Designing an antibody Fv against the tail-collar fiber protein

Target, the tail-collar fiber protein or one domain of it: MAIEAVVVTAFREKIAAHLAGKGTLKPIRFMAFGVGGHDSDGNPIMPAEGQTALKDERLRKELSVITQEDTLSVTGTGVIEKAEMVDMALSEAGLLDADGELVAVKNFAPKIKEADERYECSMLVRF

Starting Fv, numbered sequentially along each chain: VH: QVQLVQSGAEVKKPGSSVKVSCKASGYKFTLYHIHWVRQAPGQGLEWMGVIFPYKGTTDYNQRFKGRVTITADESTSTAYMELSSLRSEDTAVYYCARIGYSEGDGGYWGQGTLVTVSS VL: DIVMTQTPLSLSVTPGQPASISCRSSRSLVASYGLTFLHWYLQKPGQSPQLLIYKASNRAIGVPDRFSGSGSGTDFTLKISRVEAEDVGVYYCSQDFEQTVTFGQGTKLEIK

Predicted complex (target, then binder):
């Protein structure tokens, strides 16, 4: 599936600090998947302001593909294999940098991962 | 608000069976696992098994294989745990729980059901 | 099956003093890229268990900062920097690496 993610405040702060000559930016390297992106009724929730991690991360995978379709975006692809996250209500995904810090997140209506399914998730971030 | 309400205490004879119910409310029943955990008097917590109510998929602690059956009824939002061939050492408090760690919310535990097995 | 071993099984502490509880698993609880499936619970007298620490080091909502968790691989530690009277109860480590859950034997904390 393809998702447009929202850059978290903590990463925007890293960008600003880097422009001020402080700190470095790392490339995206991982996709995190979790089950904490929905409320008790199954509706997606808004990511919290200042969020630095998924609410209930269950799987972290190295990105299989990293691309730029234009100069103001980046797309990372992560894969959930058949044996991973079986019988879990997937409702959140995040892009992480090489240090494992959250760059962008998207919460969505839960999709139950079944044992015979392999999910490819592509997350687009626009700047 | 999320609640798990269990059936009342039971007294059983050795060799019989017990079926404990766990009625869930305040959330979408099919989206979350329900676990069963027991605690014998003065002892620690022992996980018995889990059900995912969406399709009724279960997994069990092998120490109980063949004696425990966990089911769920979506129409009543109720999970059940049945333990057969009861022995005196099965005397315990039995809990159902929605175990999760969404930003540390800690999950939700039923009040517990005391099952006493005596002749 | 993953076996969880706690030490000590009983601990008696003077109020205001630190406490430390160890948990060892029979196999690694760390998944790819550092994701850890080790958790700590407190069961106060007469209550259901309540979460203290999740994913080795994260405090649950409402848990005071005197509680901290650390460790990786198979060796994990819960620390209480200053024990208070309300900390009395039995502490359990647990794992949920897959769909299964196991608990340590429990560590009973008492006040001297």
């Amino acid at each position: 599936m393809a998702i447009e993610a929202v850059v978290v405040t903590a990463f925007r702060e890293k960008i600003a600090a880097h422009l001020a000559g402080k700190g470095t930016l790392k490339p995206i390297r991982f996709m995190a998947f979790g089950v904490g992106g929905h409320d008790s009724d199954g509706n997606p929730i808004m990511p919290a302001e200042g969020q630095t991690a998924l609410k209930d991360e269950r799987l972290r995978k190295e990105l299989s593909v990293i691309t730029q379709e234009d100069t103001l975006s980046v797309t990372g692809t992560g894969v959930i294999e058949k044996a991973e996250m079986v019988d879990m209500a997937l409702s959140e995904a995040g892009l992480l940098d090489a240090d494992g810090e959250l760059v962008a997140v998207k919460n969505f209506a839960p999709k139950i991962k079944e044992a015979d399914e392999r999910y490819e998730c592509s997350m687009l971030v626009r700047f | 608000q999320v609640q798990l309400v269990q059936s009342g205490a039971e007294v059983k004879k050795p060799g019989s069976s017990v079926k404990v119910s766990c009625k869930a409310s305040g959330y979408k029943f099919t989206l979350y696992h329900i676990h069963w955990v027991r605690q014998a008097p003065g002892q620690g917590l022992e996980w018995m098994g889990v059900i995912f109510p969406y399709k009724g998929t279960t997994d069990y602690n092998q120490r109980f294989k063949g004696r425990v059956t966990i089911t769920a009824d979506e129409s009543t939002s109720t999970a059940y745990m049945e333990l057969s061939s009861l022995r005196s050492e099965d005397t315990a408090v039995y809990y159902c729980a929605r175990i999760g760690y969404s930003e540390g919310d800690g999950g939700y535990w039923g009040q517990g059901t005391l099952v006493t097995v005596s002749s | 099956d993953i076996v969880m071993t706690q030490t000590p099984l009983s601990l008696s502490v003077t109020p205001g003093q630190p406490a430390s509880i160890s948990c060892r698993s029979s196999r690694s609880l760390v998944a790819s890229y550092g994701l850890t499936f080790l958790h700590w619970y407190l069961q106060k007298p007469g209550q259901s268990p309540q979460l203290l620490i999740y994913k080795a080091s994260n405090r649950a909502i409402g848990v005071p900062d005197r509680f901290s968790g650390s460790g990786s691989g198979t060796d994990f530690t819960l620390k209480i920097s200053r024990v208070e009277a309300e900390d009395v109860g039995v502490y359990y480590c647990s794992q949920d690496f897959e769909q299964t859950v196991t608990f340590g034997q429990g560590t009973k904390l008492e006040i001297k």

All structures and outcomes here were computed predictions, not measurements.

1. The first step, VH T57K with VL K55Y, was predicted to impair binding severely relative to the starting design. VH T57 had hydrogen-bonded to target D87, while VL K55 had formed a salt bridge with target D56 and a hydrogen bond to the E57 backbone. The variant could not be placed reliably on the target, so its contacts were unknown. Losing a positive charge beside that acidic pair was one plausible cause, though either change could have been responsible. Both were dropped.

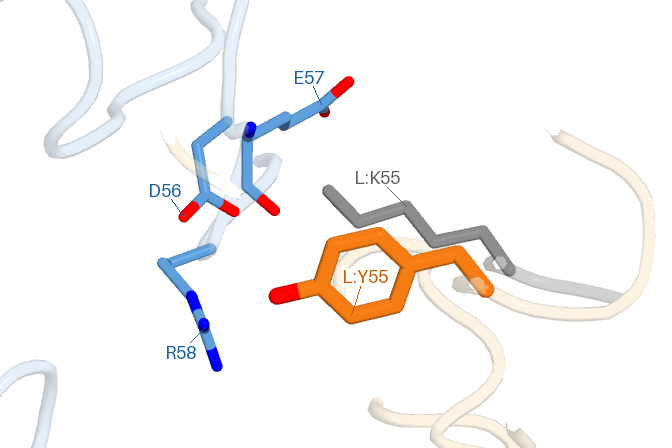
VL K55Y, laid onto the starting design's pose near target D56, E57 and R58, with the old side chain gray, the new one orange and the target's residues blue. The close-ups each come from a single predicted structure, whose polar contacts are dashed; the text goes by what most predictions agree on, which may be fewer bonds.

2. VH K55R with VL A31K scored above the starting design. In CDR-H2, the lysine had formed a salt bridge with target E114 alone, whereas arginine, with its broader charged group, reached both D87 and E114. VL position 31 made no consistent contact before or after. Elsewhere, VL Q99 settled against target M88, while the VH H33 hydrogen bond to the D87 backbone and the VL D96 salt bridge to target R58 disappeared. The arginine was the likelier contributor, though it was not tested alone. This variant became the running best.

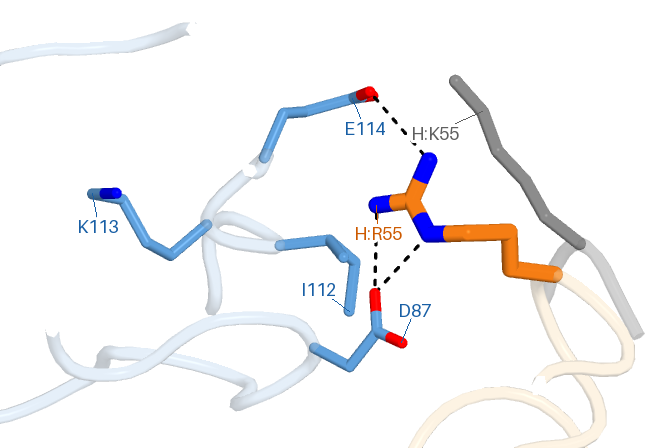
VH K55R beside target D87, I112, K113 and E114.

3. Pairing VH S102G with VL T100R left predicted binding about the same. In CDR-H3, serine had only grazed target K55, and glycine stayed at the fringe of K55 and D56. Neither residue at VL position 100 engaged the target steadily, so there was little to gain or lose directly. Neither change was kept.

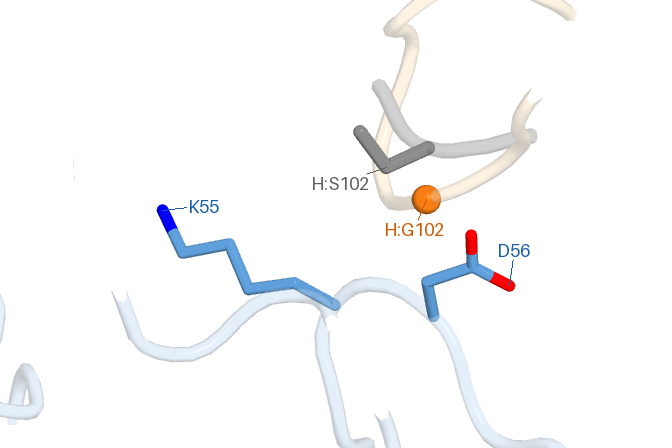
VH S102G near target K55 and D56.

4. VH F52S with VL Y33P was expected to enhance affinity. VH F52 had rested against target D87 and I112, and serine touched only D87. In CDR-L1, Y33 had lain against target F30, R60 and K61 and hydrogen-bonded to E62; proline retained just the backbone hydrogen bond to R60. Meanwhile, VH H33 regained its packing and hydrogen bond with target D87, and VL L35 lost touch with R58. A small polar neighbor may have suited D87 better than a phenyl ring, but the contacts did not fully explain the gain. Both changes entered the running best.

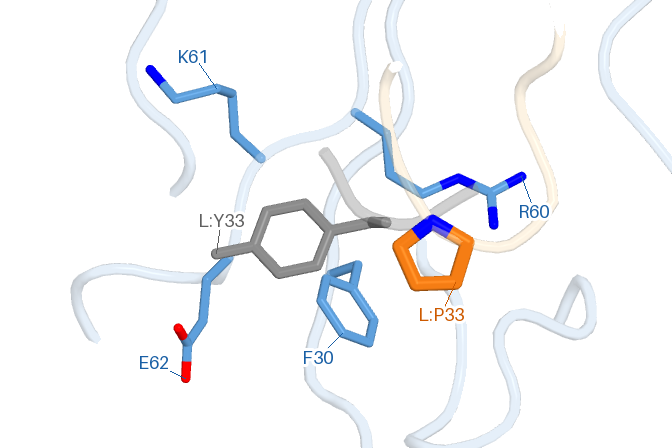
VL Y33P beside target F30, R60, K61 and E62.

5. The next step, VH T30L/I99F, was predicted to improve binding. Threonine and leucine at position 30 in CDR-H1 both merely brushed target I112. In CDR-H3, I99 had been at the edge of target R58, and phenylalanine made no lasting contact. VH R55 also lost its salt bridge to target E114. These contacts did not account for the result, although the larger hydrophobic side chains might have supported the loops from within. The pair was carried forward in the running best.

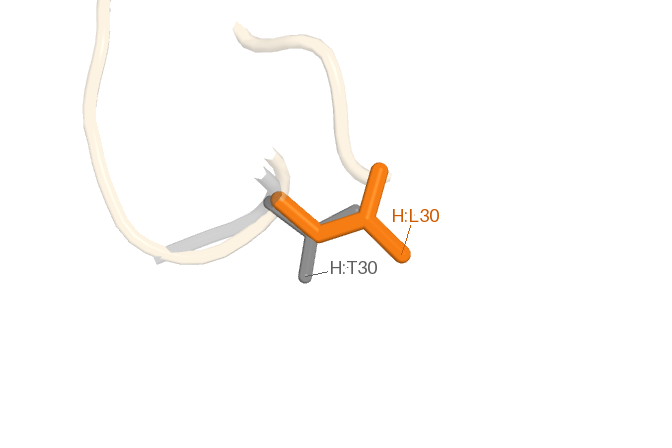
VH T30L, with no target residue close enough to be drawn.

6. VH Y101H with VL K55N scored below the running best. Histidine, like the CDR-H3 tyrosine it replaced, only skimmed target K55, D56 and R58. In CDR-L2, the shorter, neutral asparagine gave up the lysine's salt bridge to target D56 and its packing and hydrogen bond with E57. Together with step 1, this suggested that the lysine was valuable despite the like charge of target R58 nearby, though it was never replaced alone. The variant was discarded.

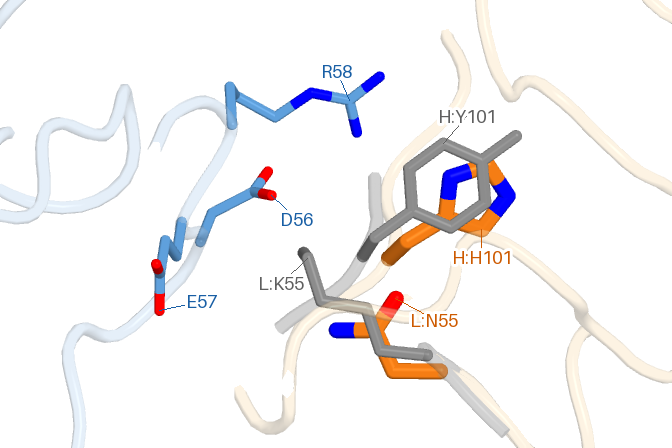
VH Y101H and VL K55N near target D56, E57 and R58.

7. With VL P33Y/L35I, expected affinity was essentially unchanged. The restored tyrosine again lay against target F30 and R60 and hydrogen-bonded to E62. Isoleucine preserved the leucine's packing on target E57 and L59 and added R58, while VL S32 also came to rest on L59. A broader interface thus brought no predicted advantage, and the running best kept its proline and leucine.

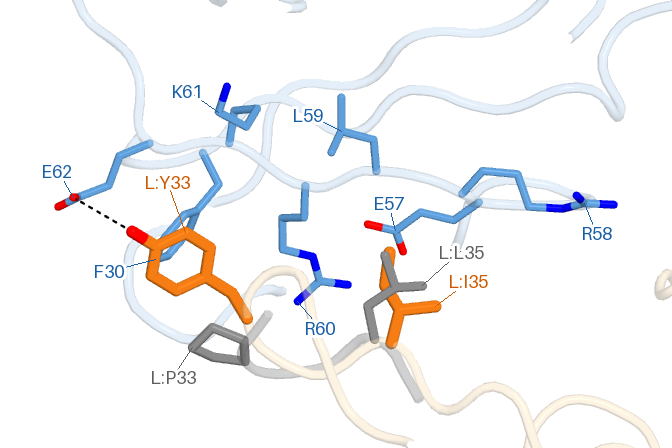
VL P33Y/L35I among target F30, E57, R58, L59, R60, K61 and E62.

8. VL P33Y/L35T was predicted to impair binding and was not retained. The tyrosine behaved much as in step 7, but threonine traded the leucine's packing on target E57 and L59 for a hydrogen bond to E57. Because the variants in steps 7 and 8 differed only at VL position 35, they isolated a preference for isoleucine over threonine. Covering target L59 with a nonpolar side chain was probably worth more than a hydrogen bond that had to compete with water.

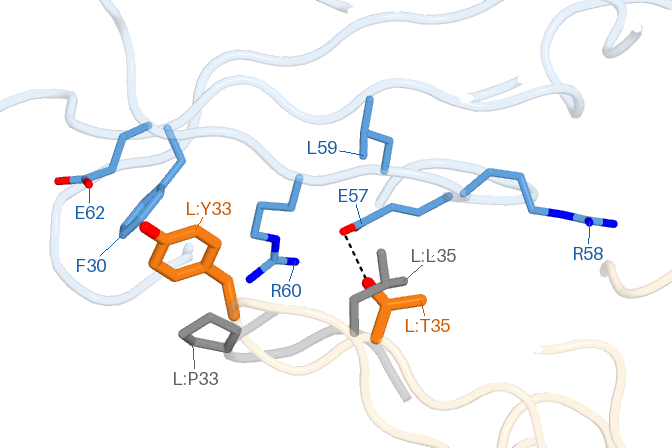
VL P33Y/L35T among target F30, E57, R58, L59, R60 and E62.

9. Combining VH G26R with VL F37E was expected to reduce affinity. VH position 26 stayed peripheral: glycine had been just within reach of target S40 and D41, and arginine of S40 alone. In CDR-L1, F37 had packed against target R58, but glutamate hardly met it and formed no salt bridge. An aromatic face can suit arginine well, so losing the ring was a plausible cause, although replacing glycine could also have strained the VH loop. Both changes were dropped.

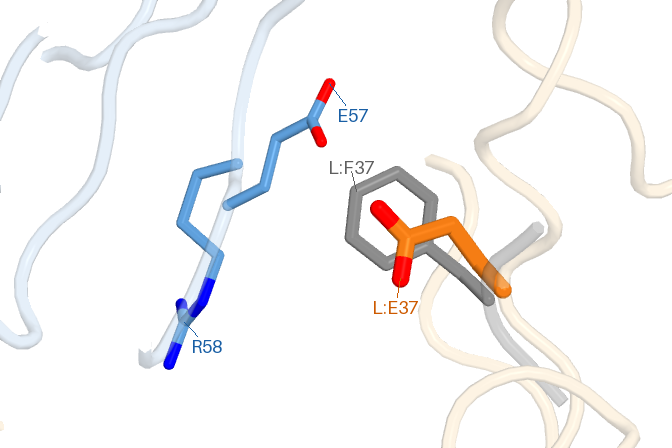
VL F37E near target E57 and R58.

10. VH Y32F/T57S scored about level with the running best, which stayed in place. In CDR-H1, phenylalanine lost the tyrosine's hydrogen bonds to target H38 and the D39 backbone, but packed against H38 and S40. In CDR-H2, serine kept the threonine's hydrogen bond to target D87. The tyrosine hydroxyl and the threonine methyl therefore both appeared dispensable.

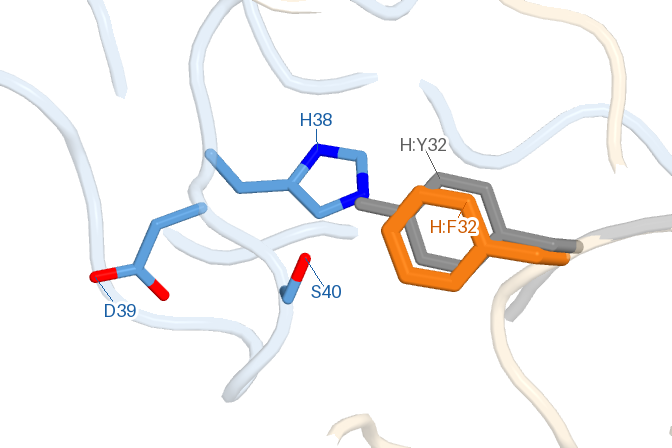
VH Y32F beside target H38, D39 and S40.

11. VL K31P/T100R made no appreciable difference to predicted binding. Proline lost the lysine's marginal contact with target R58, and position 100 again found no stable partner. Elsewhere, VH R55 recovered its salt bridge to target E114, and VH Y101 and VL S32 gained hydrogen bonds to target D56 and R60, respectively. These additions brought no net benefit, and the pair was set aside.

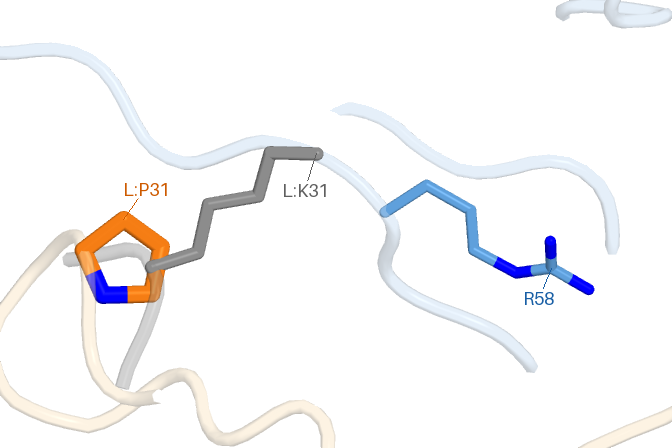
VL K31P near target R58.

12. VH Y32D with VL S32I was expected to leave affinity much as it was. Aspartate lost all of the tyrosine's contacts with target H38, D39 and S40. In CDR-L1, isoleucine packed on target F30, R60 and K61, where serine had scarcely reached R60. VH Y101 also gained packing on target R58 as VL F37 lost it. Gains may have offset losses, or neither position may have mattered much. The running best was unchanged.

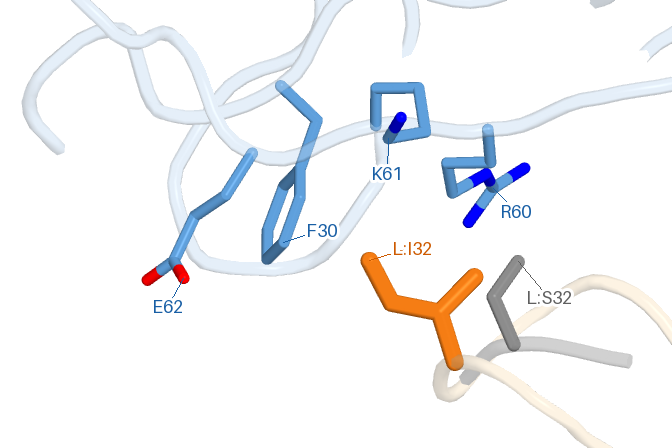
VL S32I beside target F30, R60, K61 and E62.

13. VH Y101W with VL S32A scored below the running best and was discarded. Tryptophan packed on target D56 and hydrogen-bonded to it through the backbone, where tyrosine had made only glancing contact. Alanine packed on target R60, while VH Y32 slipped off target S40. The new contacts did not explain the decline. Still, VH Y101 had also been replaced in step 6, so tyrosine may have suited CDR-H3 better than either alternative.

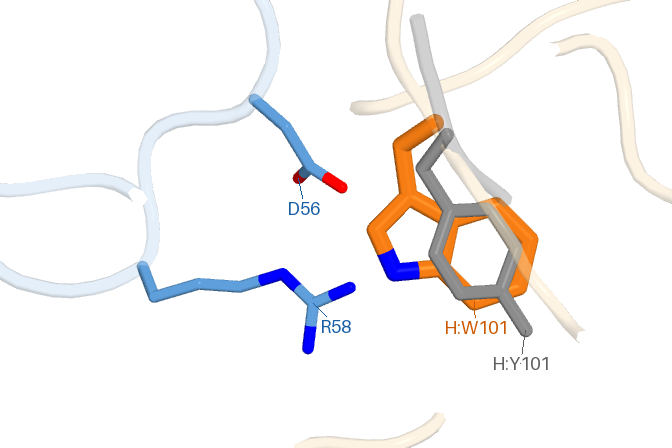
VH Y101W near target D56 and R58.

14. VH T57A with VL S32V was predicted neither to improve nor to impair binding. Alanine gave up the hydrogen bond to target D87, while VH R55 gained packing on that residue. Valine rested on target R60, which serine had only brushed. The VH T57 hydrogen bond thus seemed expendable, unless these gains masked its loss. Neither change was kept.

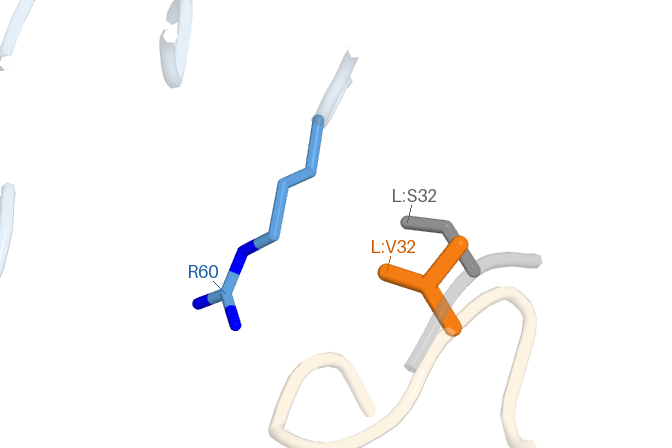
VL S32V beside target R60.

The overall best was the design from step 5, which scored far above the start and had a confidently predicted interface. It carried VH T30L/F52S/K55R/I99F and VL A31K/Y33P.

Final sequences: VH: QVQLVQSGAEVKKPGSSVKVSCKASGYKFLLYHIHWVRQAPGQGLEWMGVISPYRGTTDYNQRFKGRVTITADESTSTAYMELSSLRSEDTAVYYCARFGYSEGDGGYWGQGTLVTVSS VL: DIVMTQTPLSLSVTPGQPASISCRSSRSLVKSPGLTFLHWYLQKPGQSPQLLIYKASNRAIGVPDRFSGSGSGTDFTLKISRVEAEDVGVYYCSQDFEQTVTFGQGTKLEIK

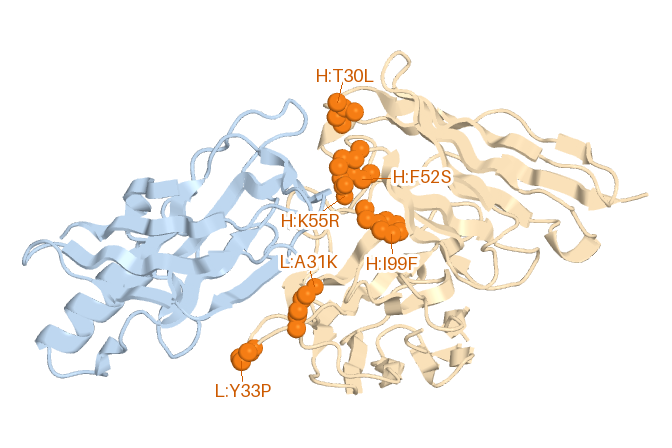
The whole final complex, with the target pale blue, the binder pale orange and the side chains that differ from the start as orange spheres.

The predictions favored a binder that gripped two main regions. Along target D56 to R60, they favored a positive lysine at VL 55 for D56 and E57, an aromatic ring at VL 37 against R58, and leucine or isoleucine at VL 35 over L59. VL 33 bonded to R60 through its backbone, as either proline or tyrosine. Around target D87, they favored arginine at VH 55 and small residues at VH 52 and 57, alongside VH H33. VH Y27 and K28 on the target's S40 loop, VH L31 on P110, VH Y54 on I112 and VL Q99 on V86 completed the interface but were never varied.

The predictions argued against a small polar residue at VL 35 and, less firmly because changes came in pairs, against replacing VL K55, VL F37 or VH Y101, or introducing VH T57K or G26R. They also favored keeping VH L30 and F99 despite their minimal contact with the target, and added contacts alone were a poor guide to predicted affinity.